Our target was a bacterial Replication initiator A N-terminal domain-containing protein.

Target sequence: MKTFCKLTAQSPAASYVPLPRFLLQDEALRDISNDAKVLYALLLDRASISRQNGYVEPDGTIRLYFTLEQAQTKLHRSRQSATRIFRELEYSGLIIRRKQGLGKPALITLNYPADAKLIAKEGEDAQA

Starting minibinder sequence: DDEDSYVYENFDDFEMELSNAVYDIREKFKAGELNIEQALDKLMNDYLELFKGVKDPKLAIKARNLFMYAYSELAKELSQ

Every structure and outcome here was predicted by computation, not measured in a lab.

Variant Y8E/E15D/N20S/K28R behaved, in prediction, as a far weaker binder than the start. On the binder's first helix, N20 had hydrogen-bonded to the target's A106 backbone, while E15 and K28 had paired with target K99 and E69. Shorter side chains at 15 and 20 may have fallen short, but no reliable complex emerged to check.

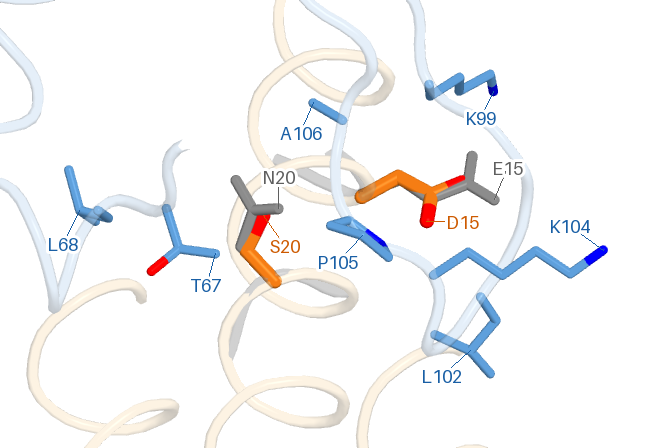
N20S and E15D overlaid on the earlier pose, old side chains gray and new ones orange, with target residues including T67, K99 and A106 in blue. Dashes in these pictures mark polar contacts in a single prediction; the discussion ignores those that don't recur across predictions.

For Y8S, the predicted verdict was an impaired binder. This tyrosine in the binder's opening loop had rested against target T83. Serine probably could not cover that surface, though the variant's placement was uncertain.

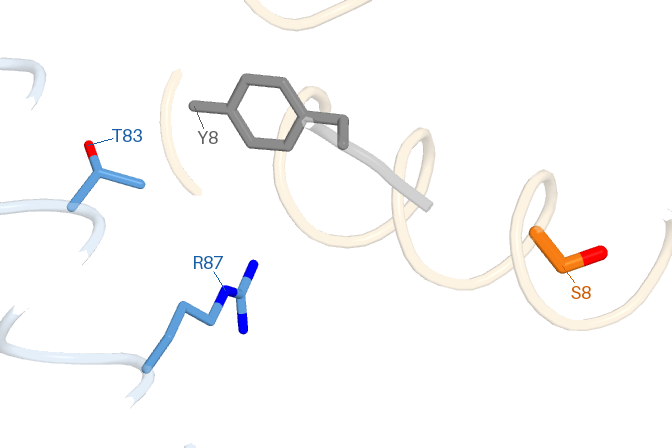
Y8S overlaid on the earlier pose near target T83 and R87.

Think of D2E/Y6E/N20K/Y23N as a large downgrade to predicted binding. The binder's Y6 had lain across target T83, R84 and R87, and its Y23 against target T67 and P105. No dependable pose resulted; losing both rings and bringing lysine toward a basic surface were plausible costs.

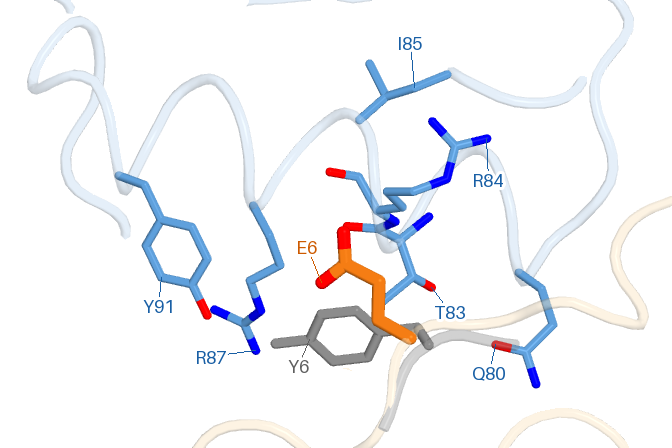
Y6E overlaid on the earlier pose near target T83, R84 and R87.

Predicted affinity after N20D improved. The aspartate kept asparagine's contacts with target T67 and A106 and added a hydrogen bond to the target's L68 backbone, probably because both carboxylate oxygens can accept bonds from backbone amides. Elsewhere, binder E9 and E17 gained hydrogen bonds to target Y91 and T83. This became the running best.

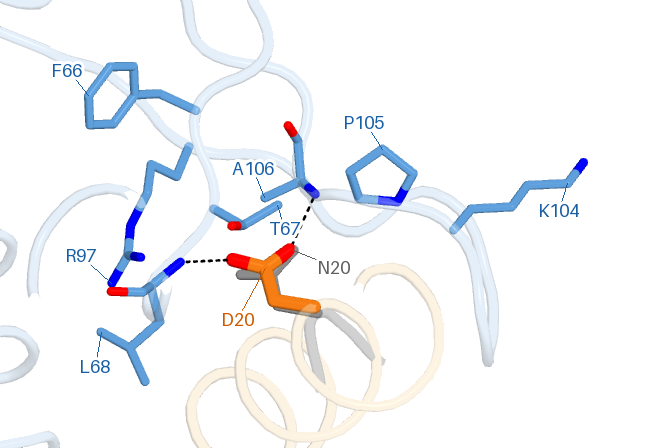
N20D beside target T67, L68, R97 and A106.

Variant D4A/E17R/D20P/L50R was modelled as a severely compromised binder, with no settled pose. Binder E17 had paired with target R87 and R97, and L50, on the second helix, had leaned on target R79. Arginines there probably met repulsion, while proline removed the D20 carboxylate and may have distorted the helix.

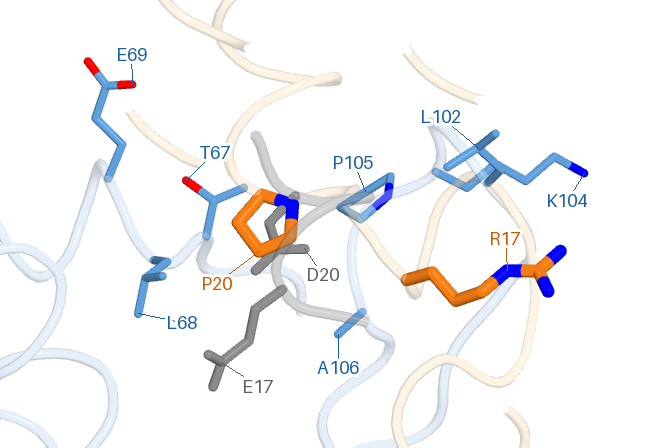
E17R and D20P overlaid on the earlier pose near target T67, L68 and A106.

For E3P/D20E/D24E/M44R, the computed verdict was a badly impaired binder. The longer E20 kept its bond to target A106 but lost the one to the target's L68 backbone, suggesting that reach mattered as well as charge. Binder E24 gained a salt bridge to target R79, while positions 3 and 44 made little or no contact.

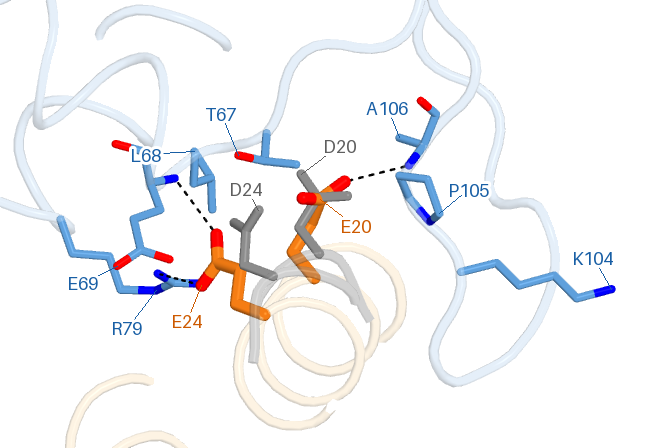
D20E and D24E near target L68, E69, R79 and A106.

D4N/E17D amounted to a predicted upgrade to binding. On the first helix, the shorter D17 kept its salt bridges to target R87 and R97, and binder D20 now paired with that same R97. In the loop, N4 gave up a hydrogen bond to target S81. The acids may have fitted the arginines better, though neither substitution was tested alone. Both were carried forward.

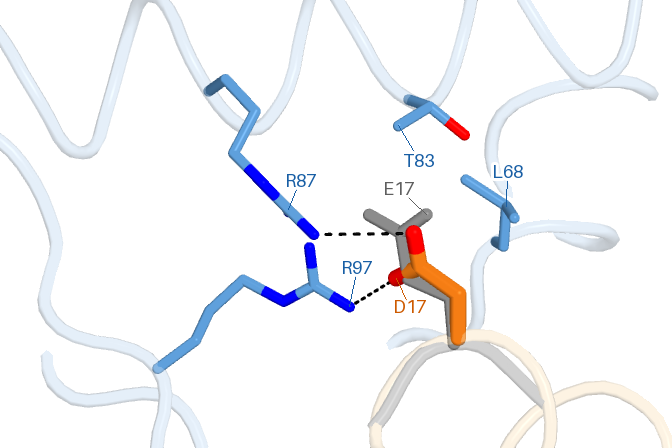
E17D among target L68, T83, R87 and R97.

Expected affinity after D2E/D12E/D20N/D24E was sharply reduced. Three binder acids grew longer, and position 20 lost the charge that had paired with target R97. Undoing the earlier N20D gain was a likely cause, but the complex was too uncertain to inspect.

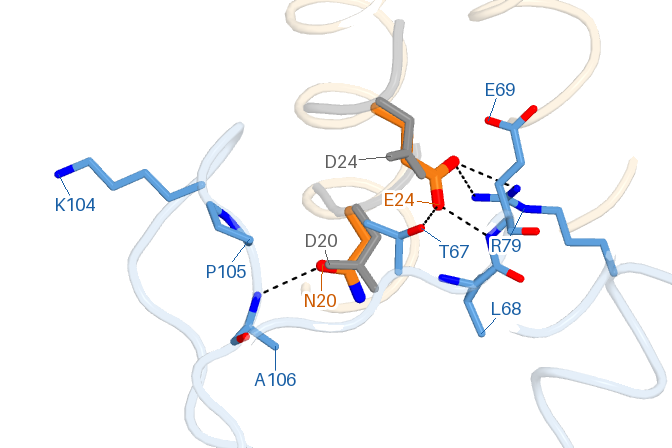
D20N and D24E near target T67, L68, E69 and A106.

Variant Y6D/M16W/D20Q came out of the prediction as a much poorer binder, with no trustworthy placement. Binder M16 had nestled against target R97, R98, K99 and A106, where rigid tryptophan may have been too bulky. The Y6 ring and D20 charge disappeared too, so the blame could not be divided.

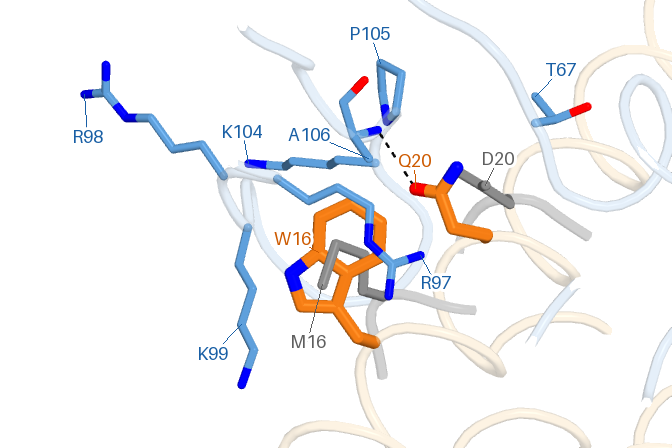
D20Q and M16W near target R97, R98, K99 and A106.

For V22I/D24E/I25T/E73M, the predicted verdict was an improved binder. The larger I22 extended the first helix's packing from target G103 to the hydrophobic L102. Binder E24 reached the target's E69 backbone and paired with its R79. Either could have helped, whereas positions 25 and 73 made no lasting contact. All four joined the running best.

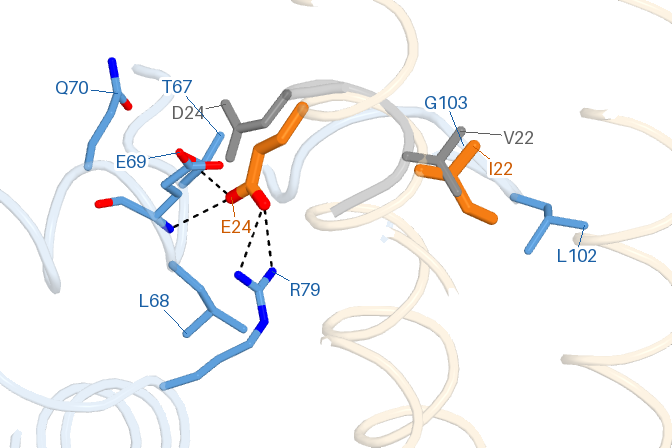
D24E and V22I beside target E69, R79, L102 and G103.

Think of L66Y as a downgrade to modelled binding. This third-helix position still touched target L102, but binder S19 lost its packing there, and D20 its salt bridge to target R97. The larger ring may have nudged the interface out of alignment.

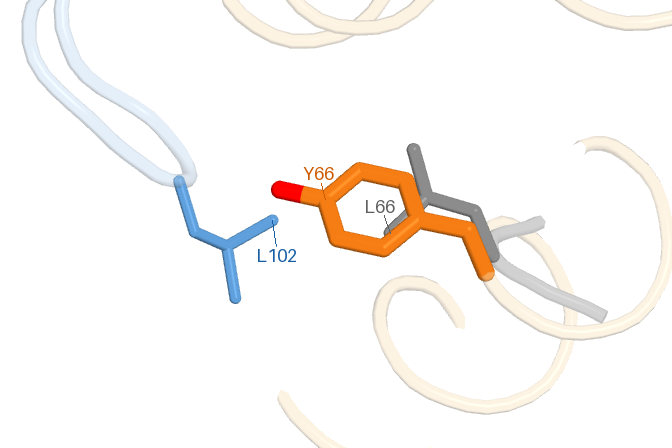
L66Y beside target L102.

Predicted affinity after D17Y/S19E/D20S/L50E fell steeply, and no clear pose remained. The binder lost both acids facing target R97. It also lost the small S19, which had hydrogen-bonded to the backbone of target G101 and G103, in a space probably too tight for glutamate.

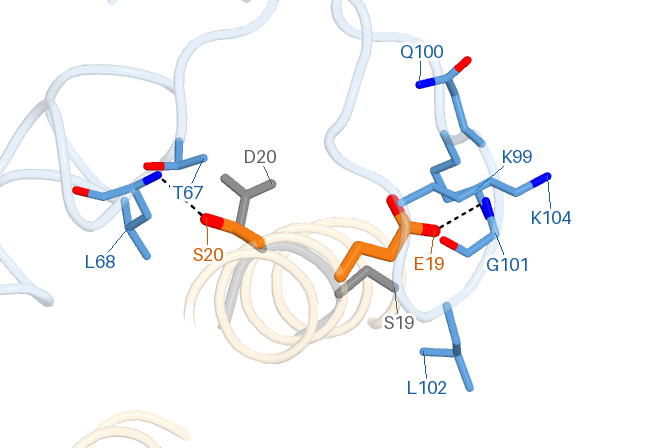
S19E and D20S near target T67, L68, G101 and L102.

Variant Y6I/Y23N/E49D behaved as a heavily compromised binder in the prediction. I6 preserved the loop's packing but could not hydrogen-bond to target R87. The smaller N23 lost target T67, and D49 only grazed target R79 and Q80. Binder D20 also lost its bonds to target L68 and R97, so the damage seemed widespread.

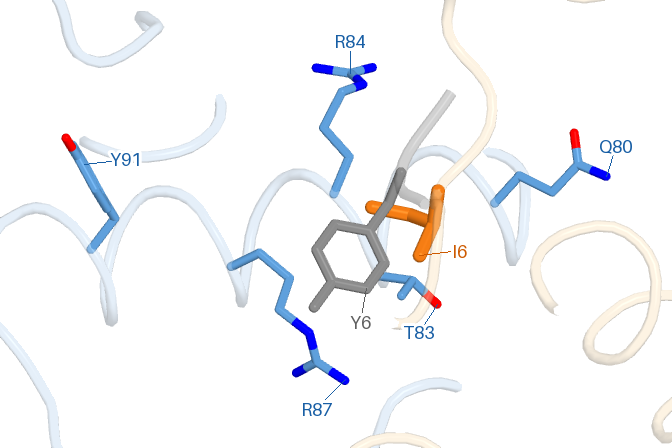
Y6I near target T83, R84 and R87.

For Y23R/L50F, the modelled verdict was a greatly impaired binder, without a credible pose. Arginine may have replaced tyrosine's flat packing on target T67 and P105 poorly, or phenylalanine may have crowded target R79.

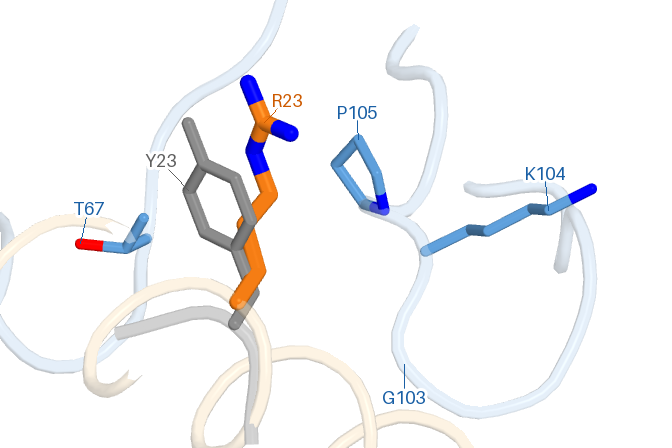
Y23R near target T67, K104 and P105.

E3P amounted to a neutral substitution for predicted binding. Neither residue at this loop position held on to the target, which probably explained the tolerance, although binder E49 lost its bond to the target's R79 backbone. The running best stayed as it was.

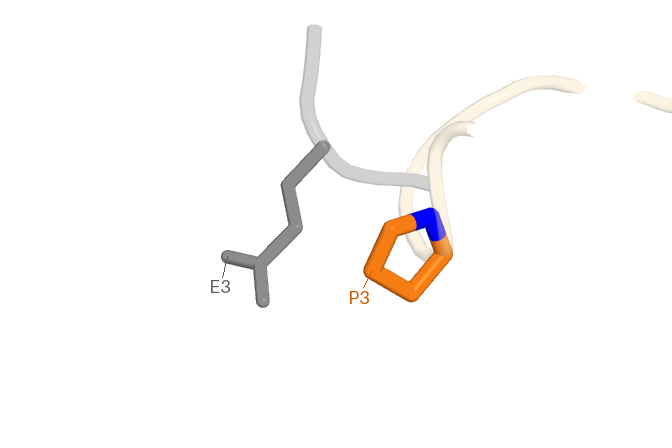
E3P with the old binder overlaid on the new pose, and no target residue near enough to draw.

Computed affinity after N4W/Y6W/K28H/E49S was essentially unchanged. W6 lost the hydrogen bond to target R87 but spread its packing to target Y91, and H28 traded a salt bridge with target E69 for a hydrogen bond. S49 still touched target R79, while W4 stayed peripheral. Gains and losses may have cancelled, and none of these was kept.

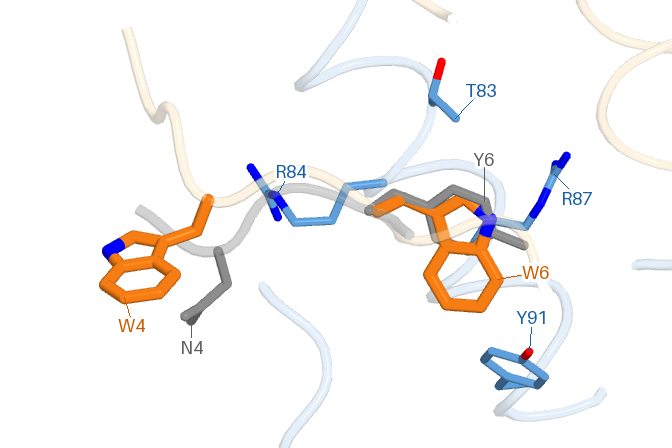
Y6W and N4W near target T83, R84, R87 and Y91.

Variant E24D/L50S/K52Q was predicted to behave as an improved binder. On the second helix, S50 replaced leucine's packing against target R79 with a hydrogen bond, while Q52 largely withdrew from target Q80. Binder D24 surrendered its salt bridge to target R79 but kept its bond to target T67. A small polar partner may have suited the arginine, though S50 was never isolated. This became the running best.

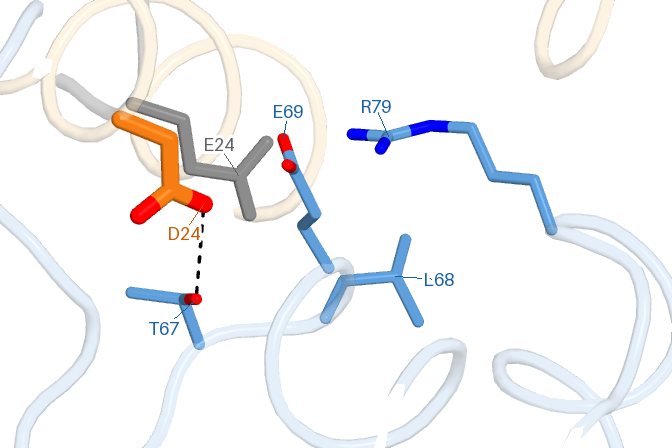
E24D beside target T67, L68, E69 and R79.

For D2H/M16D/S50Y, the predicted verdict was a far weaker binder. D16 retained packing only on target K99, suggesting that an acid could not replace methionine's nonpolar reach, even among basic residues. Binder D17 and S19 lost bonds to target R97 and G101. Y50 still hydrogen-bonded to target R79, though its bulk may have contributed, and H2 made only glancing contact.

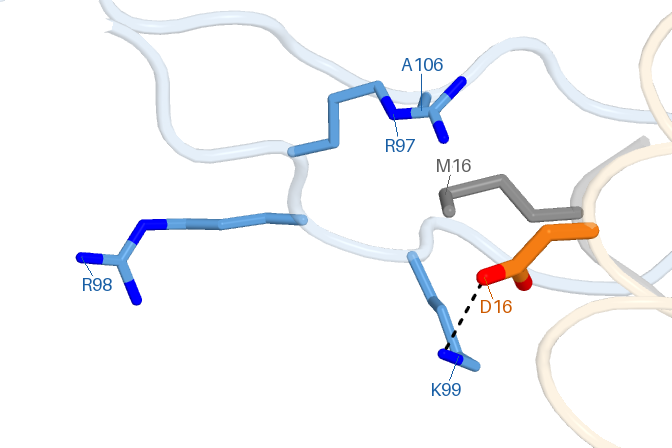
M16D among target R97, R98, K99 and A106.

Think of Y6P/S19N as a downgrade to expected binding. N19 preserved serine's contacts with target G101, L102 and G103, whereas P6 lost nearly all of tyrosine's hold on target T83, R84 and R87. That made proline the likelier cause, though binder D20 and L66 also lost contacts with target R97 and L102.

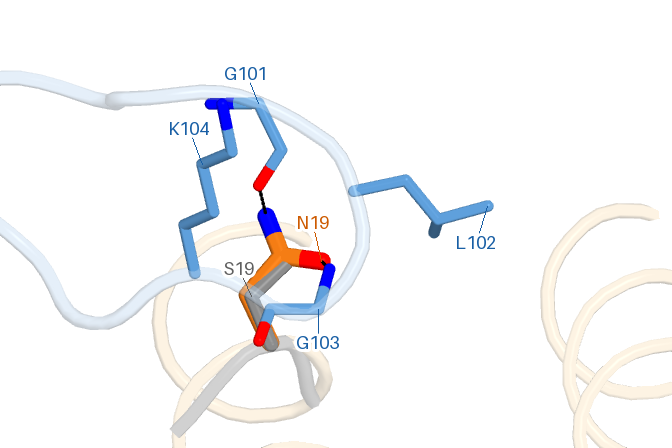
S19N beside target G101, L102, G103 and K104.

The best design overall was therefore the one reached with E24D/L50S/K52Q. It carried D4N/E17D/N20D/V22I/I25T/L50S/K52Q/E73M relative to the start, and was predicted to bind far better, with a confidently modelled interface.

Final sequence: DDENSYVYENFDDFEMDLSDAIYDTREKFKAGELNIEQALDKLMNDYLESFQGVKDPKLAIKARNLFMYAYSMLAKELSQ

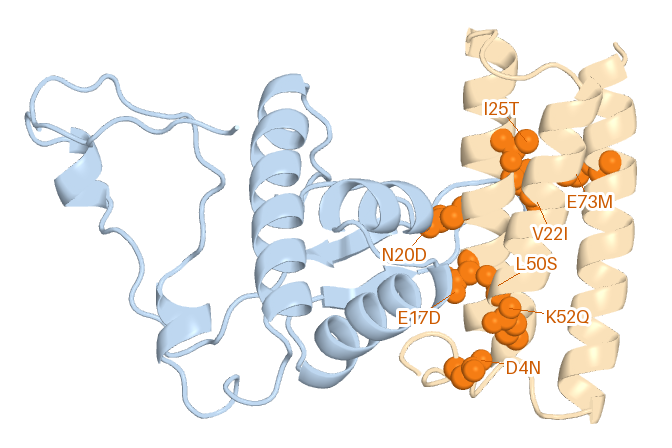
The whole final complex, with the target pale blue, the binder pale orange and side chains that differ from the start as orange spheres.

So what did this target want from a binder? The predictions favored short acids on the first helix: most clearly aspartate at 20, bonding to the backbone of target L68 and A106, with aspartate at 17 sharing target R97. Around them, they favored binder methionine at 16, tyrosines at 8 and 23, and an aromatic ring at 6. The target's loop around L102 was best met by a compact hydrogen-bonding residue at binder position 19 and aliphatic side chains at 22 and 66. Serine at 50 appeared to suit target R79, and either acid could serve at 24.

The predictions disfavored serine at binder position 8 and tyrosine at 66, each tested alone. On the less direct evidence of combined substitutions, they also argued against lengthening or neutralizing D20, replacing M16 with an acid or a bulky ring, stripping the rings from 6 and 23, and pointing positive charges at the target's arginines.